Scientist: The target is a bacterial SnoaL-like domain-containing protein: MSLENCAHRLALQDLLATYAAAVDERDRERYSHCFTDDVEVVGFGDQTHFGRSNWVEYVWTALGNYDSTQHLLGSQLATIDGKRASARTDVQALHVLAGSEEKFTLWATYLSDMILTEHGWKICRHELVVRASQSH

Our starting design is a minibinder: SLFEREAEKTAREVDADPSLLEEKLKKIIKKAKTEEGLKILAQLRSSLISISNKLESPELLAKINETIAEGQKEMSPENRETFLGFIKENAV

Computed backbone of the complex, before any changes:
């Protein structure tokens, strides 16, 4: 693995860490910057989301259900081919329901495709693969 | 369905006048007694949250969540679990 590829591997990890921190901190602008304009998102329920604006609007609507969230990221495996990459990143996502003491946790894997732009790596396809969920 | 149309009308009324939120949402909550009705309530909640985001109103969001929480106290345990199941479909 070249030094350039090592730097790209770190940048892909930072991209997913930014995704997680931005959603948990309710930073809509920072979250939006994780994606290409034409991103496709699947696996969040039965719906496919086309386009950054549609996806971010869905996320911000969904976030209104929760007083807090925590997206704890785990291992990432990534493959880089020029200006394109694919990654799998594990996640545990705690959700605390707004206005109640109810919680649930999601165990899942993100399957993400990325493209290197003039502004760095951006997610162009994002898939949630649910492993388990548990209400508390 | 007639209930689905009533819920959609409620969203439009609250969009036009957010002060109606508590009154109108409480009525829908009381009518949501079937699995399909609870799904429609979850969809209404999402529409109302989207409105609160559009209006940039944390106060409206808080009122939505308070009204839902009060209504959940009056749901049967089975209906509350069903409703929570629909909310989990909006995991992020």
């Amino acid at each position: 693995m070249s030094l350039e590829n090592c730097a790209h591997r770190l940048a892909l990890q930072d991209l997913l860490a930014t995704y997680a921190a931005a959603v948990d901190e309710r930073d809509r602008e920072r979250y939006s910057h994780c994606f290409t304009d034409d991103v496709e998102v699947v696996g969040f329920g039965d719906q496919t989301h086309f386009g950054r604006s549609n996806w971010v609007e869905y996320v911000w609507t969904a976030l209104g259900n929760y007083d807090s969230t925590q997206h704890l990221l785990g291992s990432q495996l990534a493959t880089i081919d020029g200006k394109r990459a694919s990654a799998r990143t594990d996640v545990q996502a705690l959700h605390v329901l707004a206005g109640s003491e109810e919680k649930f946790t999601l165990w899942a894997t993100y399957l993400s495709d990325m493209i290197l732009t003039e502004h760095g790596w951006k997610i162009c396809r994002h898939e949630l693969v649910v492993r388990a969920s548990q209400s508390h | 369905s007639l209930f689905e149309r009533e819920a959609e009308k409620t969203a439009r009324e609250v969009d036009a006048d957010p002060s109606l939120l508590e009154e109108k949402l409480k009525k829908i909550i009381k009518k949501a007694k079937t699995e399909e009705g609870l799904k429609i309530l979850a969809q209404l909640r999402s529409s109302l949250i989207s409105i609160s985001n559009k209006l940039e109103s944390p106060e409206l969001l808080a009122k939505i969540n308070e009204t839902i929480a009060e209504g959940q106290k009056e749901m049967s345990p089975e209906n509350r679990e069903t409703f929570l199941g629909f909310i989990k479909e909006n995991a992020v």

How does it sit?

Colleague: These structures are models, so every binding effect is a prediction. The binder's third helix lies against a target helix: Ile49 packs on target Thr61, Gly64 and Asn65, while Arg45, Ser50 and Asn53 form hydrogen bonds. Its fourth helix touches target Gly64, Ala98 and Gly99. The fifth helix and tail reach target Tyr66 and Phe104, and the terminal Val92 hydrogen-bonds through its backbone to target His71 and His95.

Scientist: What does Arg80Lys do?

Colleague: It is predicted to be tolerated, ranking about level with the parent, which we keep. Arg80, in the fifth helix, only grazes target Glu102. Lysine keeps the charge but makes no lasting contact, so little seems to be lost.

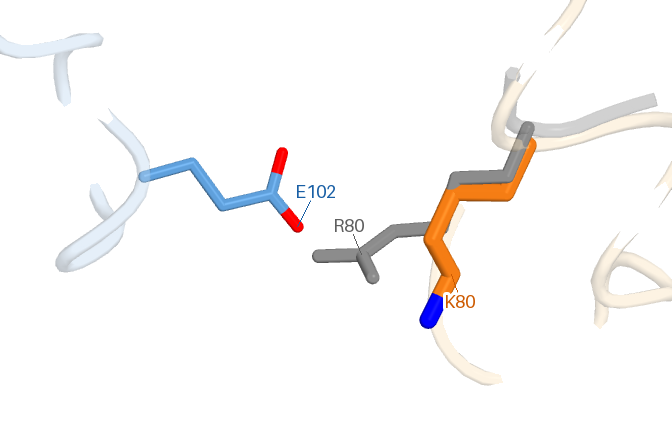
Arg80Lys near target Glu102, with the old side chain gray, the new one orange and target residues blue. Each close-up shows one of several predicted models, with close polar atoms joined by dashes; only those that persist from model to model count as bonds in the text.

Scientist: And Thr67Ile/Gln72Arg, in the fourth helix?

Colleague: That candidate ranks worse. Neither original residue holds a steady target contact, and nor does Ile67. Arg72 gains a salt bridge with target Glu102, so the contacts don't explain the decline.

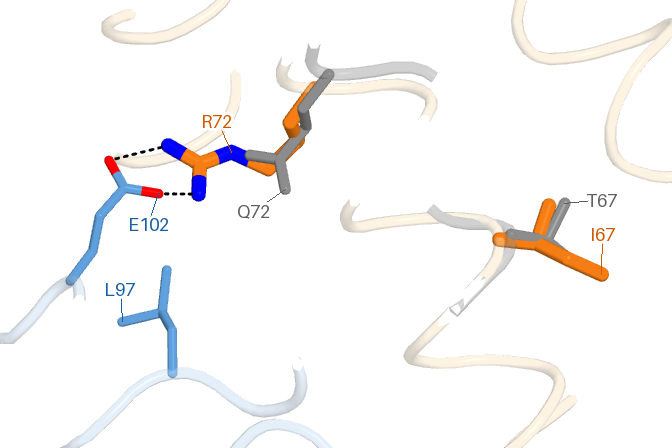
Thr67Ile/Gln72Arg, with target Leu97 and Glu102.

Scientist: How does Ala69Tyr/Asn90Ile fare?

Colleague: Predicted affinity is much lower. Tyr69, in the fourth helix, extends alanine's contact with target Gly99 to Ser100. In the tail, Ile90 packs on target Ala62, but the backbone hydrogen bonds from binder positions 87 and 90 to target Tyr66 disappear. Either edit could be responsible.

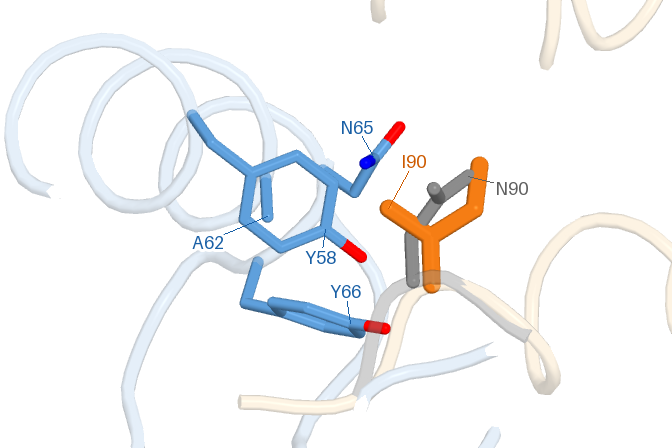
Asn90Ile, with target Tyr58, Ala62, Asn65 and Tyr66.

Scientist: What about Leu61Phe/Asn90Leu?

Colleague: It is predicted to be severely damaging, and no reliable binding pose emerges. In the parent, fourth-helix Leu61 rests on target Gly64 and Asn90 bonds to target Tyr66. A ring may crowd that close approach to glycine, or the tail may suit a polar residue better; the pair can't tell us which.

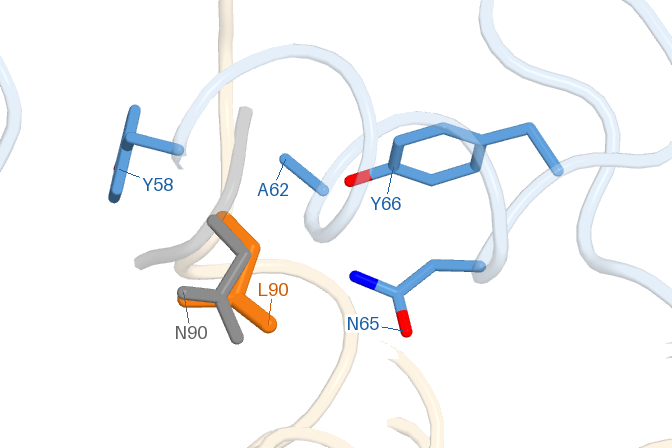
Asn90Leu, with target Tyr58, Ala62, Asn65 and Tyr66.

Scientist: Suppose we make Ile49Val/Ile87Asp.

Colleague: That is expected to reduce affinity sharply. The shorter Val49 still touches target Thr61 and Gly64 but misses Asn65. Asp87, in the fifth helix, also leaves target Asn65 and packs on Leu97. Binder Arg45 loses its hydrogen bond, and Val92 exchanges target His71 and His95 for Tyr19 and Tyr110. Weaker packing around target Asn65 may be unsettling the wider interface.

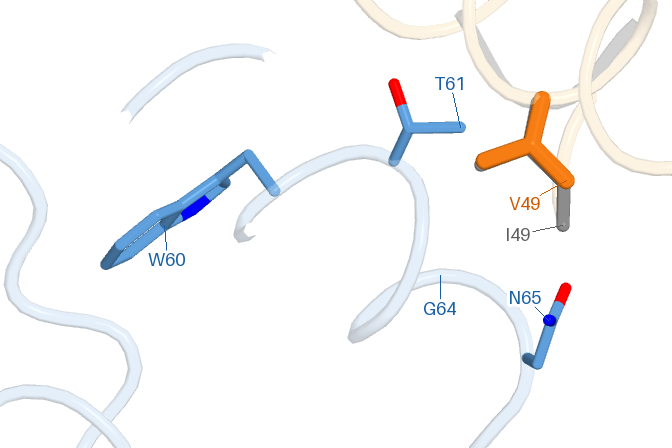
Ile49Val, with target Trp60, Thr61, Gly64 and Asn65.

Scientist: And Ile49Phe alone?

Colleague: It ranks far worse, with no trustworthy pose. Isoleucine fits against the target helix at Gly64, where the absence of a side chain allows a close approach. I infer that a rigid ring is too bulky there.

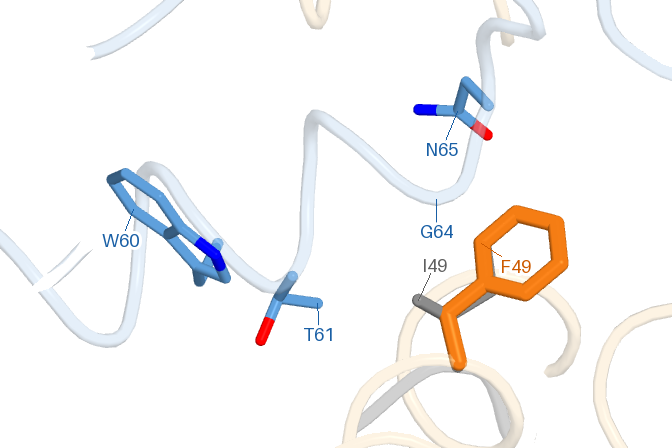
Ile49Phe, with target Trp60, Thr61, Gly64 and Asn65.

Scientist: What happens with Ile87Gln/Asn90Glu?

Colleague: The pair is expected to hurt. Glu90 preserves the backbone bond to target Tyr66. Gln87 loses its own and only brushes target Asn65, Tyr66 and Leu97. Losing isoleucine's nonpolar packing is a plausible cause, though the new charge at 90 could contribute.

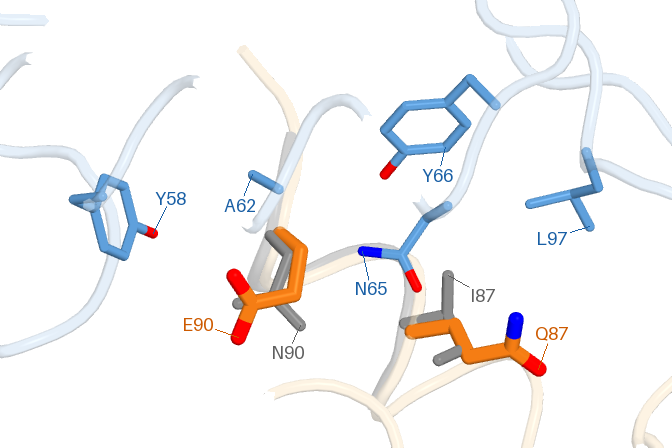
Ile87Gln/Asn90Glu, with target Tyr58, Ala62, Asn65, Tyr66 and Leu97.

Scientist: How about Ile49Arg/Ile87Leu?

Colleague: Predicted affinity falls steeply, and the binder has no dependable placement. Both isoleucines pack on target Asn65 in the parent. Arginine brings length and charge to a seemingly snug site, while leucine changes the branching. Their effects can't be separated.

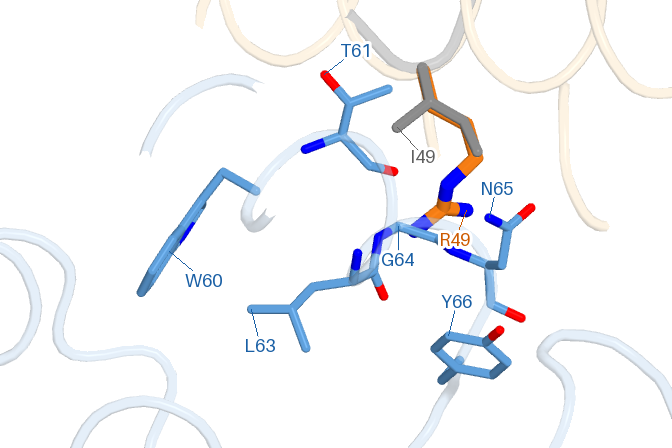
Ile49Arg laid onto the parent's pose, with target Trp60, Thr61 and Leu63 through Tyr66.

Scientist: What does Ile87Lys do by itself?

Colleague: It is predicted to be very damaging. Lysine keeps the backbone bond to target Tyr66 but moves from Asn65 to Leu97. The tail shifts too: Ala91 leaves target Phe104, and Val92 loses Leu63 and His71 while bonding to Tyr19 and Tyr110. This suggests that the Ile87 side chain helps position the tail.

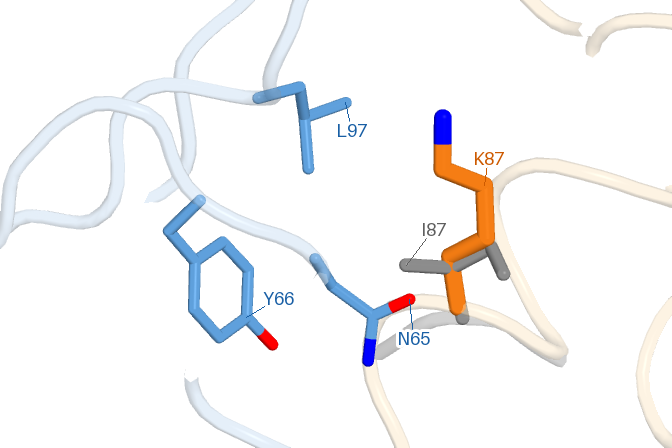
Ile87Lys, with target Asn65, Tyr66 and Leu97.

Scientist: And its neighbor, with Lys88Phe?

Colleague: That is expected to enhance affinity, and the candidate becomes the parent. Lysine packs on target Phe104, whereas phenylalanine reaches both Phe104 and Tyr66, a natural setting for an aromatic ring. Binder Val92 adds packing on target Phe44, Tyr58 and Ala62. These gains apparently outweigh losing Arg45's packing and the backbone bonds from binder Ile87 and Asn90 to target Tyr66.

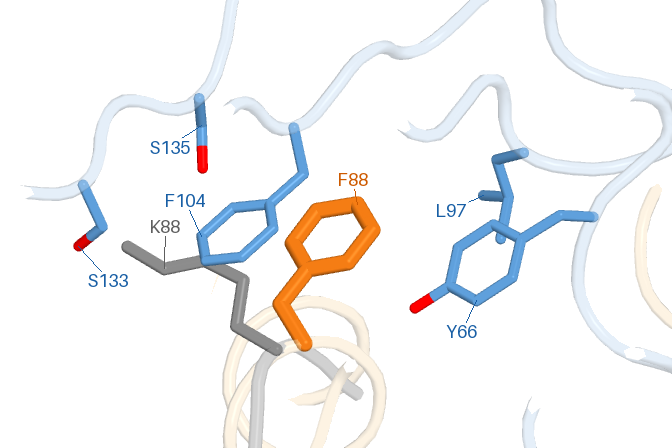
Lys88Phe, with target Tyr66, Leu97, Phe104, Ser133 and Ser135.

Scientist: What comes of Ala69Phe?

Colleague: It ranks far below the new parent. Like tyrosine earlier, the ring touches target Ser100 as well as Gly99. The added contact doesn't explain the loss, but both results fit the idea that this target loop leaves room for only a small side chain.

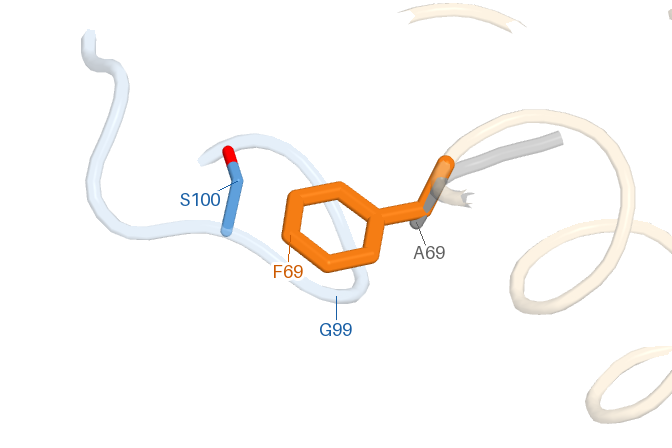
Ala69Phe, with target Gly99 and Ser100.

Scientist: And Gln72Leu/Phe88Lys?

Colleague: Predicted affinity is lower. Leu72 gives up glutamine's faint contact with target Leu97. Lys88 keeps target Phe104 and gains a salt bridge to Glu102 and a hydrogen bond to Ser135, but loses Tyr66. Binder Val92 also sheds its recently gained packing. Together with the single Lys88Phe edit, this suggests aromatic packing is worth more here than those polar bonds.

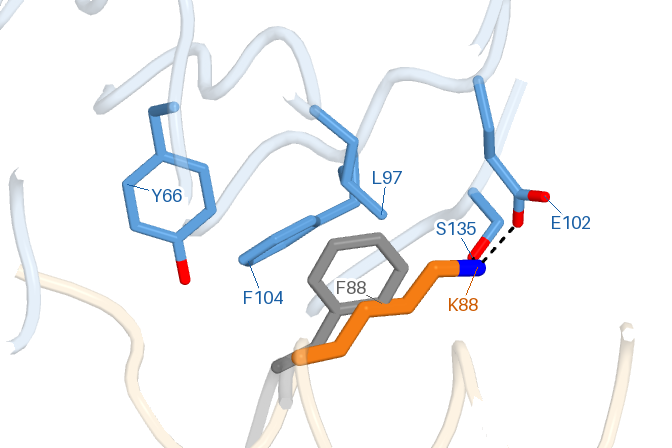
Phe88Lys, with target Tyr66, Leu97, Glu102, Phe104 and Ser135.

Scientist: What of Arg45His/Asn65Tyr, both on the binder?

Colleague: They are expected to hurt badly, and no convincing pose is found. In the parent, Arg45 hydrogen-bonds to target Asn65, while the binder's own Asn65, in the fourth helix, bonds to the backbone of target Gly64 and packs on Ala98. Histidine may fall short, and tyrosine may be too large to replace that compact amide.

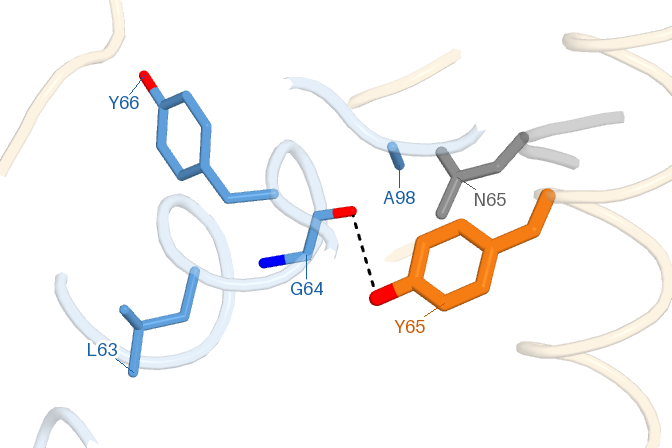
Binder Asn65Tyr, with target Leu63, Gly64, Tyr66 and Ala98.

Scientist: How does Asn53Met/Leu84Ile compare?

Colleague: It ranks much worse. Methionine can't reproduce Asn53's hydrogen bond to the backbone of target Trp60, and nearby binder Ser50 loses its bond to target Glu57. Fifth-helix Ile84 keeps leucine's contact with target Glu102 and adds Leu97. The lost polar bonds look the likelier cause, though neither edit is isolated.

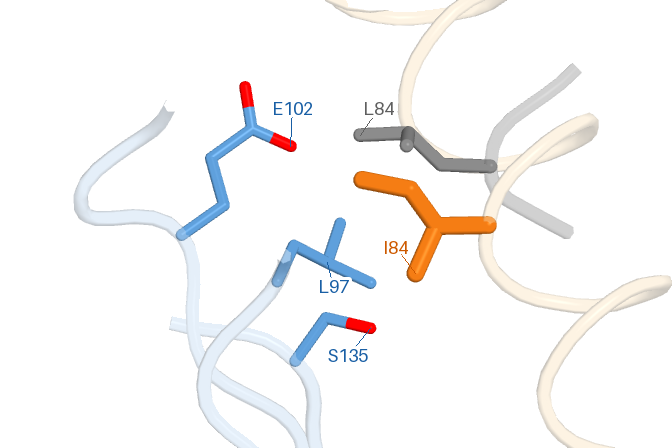
Leu84Ile, with target Leu97, Glu102 and Ser135.

Scientist: What about Phe88Tyr/Val92Leu?

Colleague: This is expected to reduce affinity. Tyr88 retains the aromatic packing and adds a hydrogen bond to target Glu102. Leu92 keeps most of valine's contacts, losing target Tyr58 and gaining a backbone bond to Tyr110. The contacts offer no clear explanation.

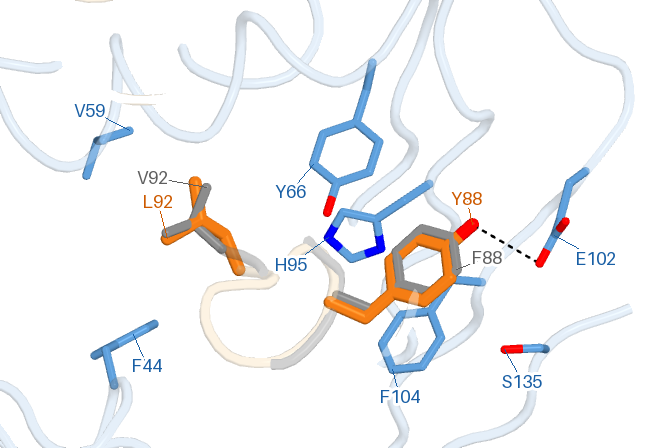
Phe88Tyr/Val92Leu, with target Phe44, Val59, Tyr66, His95, Glu102, Phe104 and Ser135.

Scientist: And Arg45Tyr/Ala91Thr?

Colleague: The pair is predicted to be tolerated, with no real change, so the parent stays. Tyr45 merely skims target Asn65, losing arginine's hydrogen bond. In the tail, Thr91 keeps target Phe104, trades His95 for Leu106 and makes a backbone bond to Tyr58, while binder Val92 loses some packing. Gains and losses may cancel.

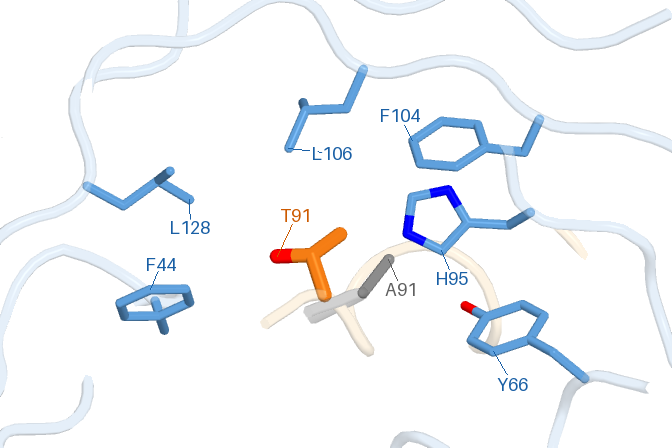
Ala91Thr, with target Phe44, Tyr66, His95, Phe104, Leu106 and Leu128.

Scientist: Where does Ser19Glu/Phe88Tyr land?

Colleague: It ranks about the same and isn't carried forward. Position 19, in the second helix, has no steady target contact either way. Tyr88 again packs on target Tyr66 and Phe104 and bonds to Glu102. Tyrosine thus seems acceptable, which points toward Val92Leu as the liability in the earlier pair.

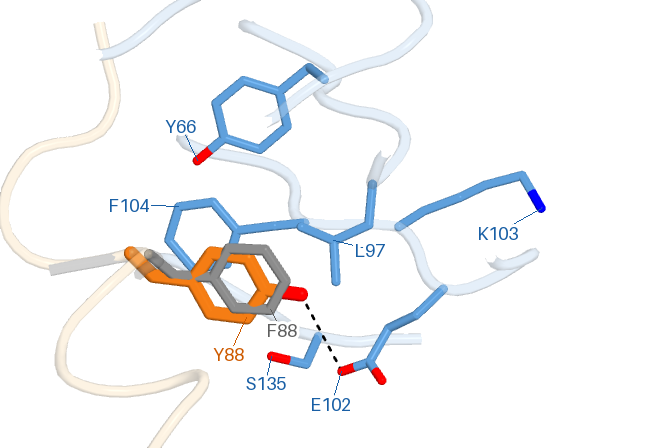
Phe88Tyr, with target Tyr66, Leu97, Glu102, Lys103, Phe104 and Ser135.

Scientist: What does Leu2Glu/Ala91Lys do?

Colleague: It is predicted to be advantageous, and both edits are kept. Position 2, in the first helix, makes no steady target contact before or after. Where Ala91 touches target His95 and Phe104, Lys91 packs on Phe44, Phe104, Leu106 and Leu128 and makes a backbone bond to Tyr58. Binder Val92 exchanges target Phe44 and Tyr58 for Tyr66. Lysine's long hydrocarbon stem plausibly suits this nonpolar patch, though a contribution from Glu2 can't be excluded.

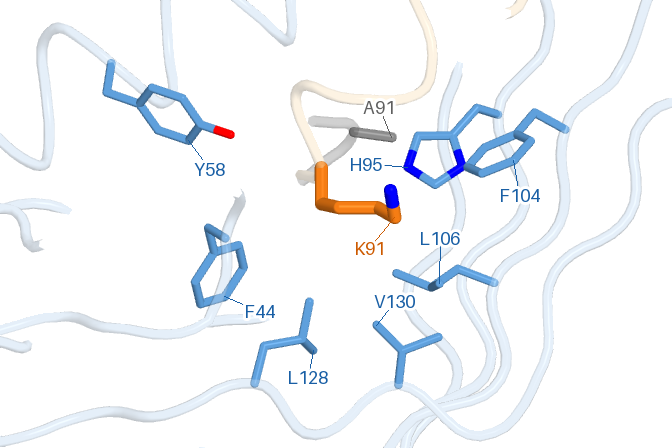
Ala91Lys, with target Phe44, Tyr58, His95, Phe104, Leu106, Leu128 and Val130.

Scientist: Which design is best overall?

Colleague: The one carrying Leu2Glu/Lys88Phe/Ala91Lys. It ranks far better than the start and has a confidently modeled interface: SEFEREAEKTAREVDADPSLLEEKLKKIIKKAKTEEGLKILAQLRSSLISISNKLESPELLAKINETIAEGQKEMSPENRETFLGFIFENKV

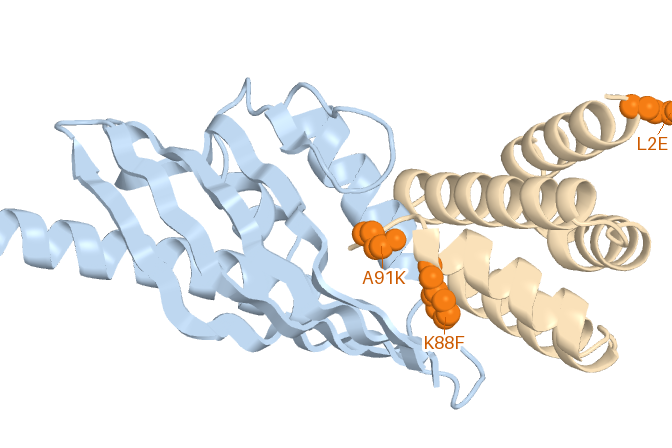
The final complex, with the target pale blue, the binder pale orange and side chains that differ from the start as orange spheres.

Scientist: So what does this target want from a binder?

Colleague: The predictions favor a close fit along the target helix around Gly64 and Asn65, with isoleucine at binder positions 49 and 87. They also favor keeping Leu61 and the hydrogen bonds from binder Ser50, Asn53 and Asn65, although that evidence comes from paired edits.

Toward the tail, they favor an aromatic ring at 88, which in the final model packs on target Leu97, Phe104 and Ser135. A small polar Asn90, a long Lys91 reaching the target's nonpolar patch, and a compact Val92 with its backbone bonded to target His71 and His95 complete the preferred arrangement.

The models argue against rings at binder positions 49 and 69, and against polar or charged replacements for Ile87. An extra salt bridge to target Glu102 is no reason in itself to keep an edit, since both candidates whose new side chain forms one rank worse.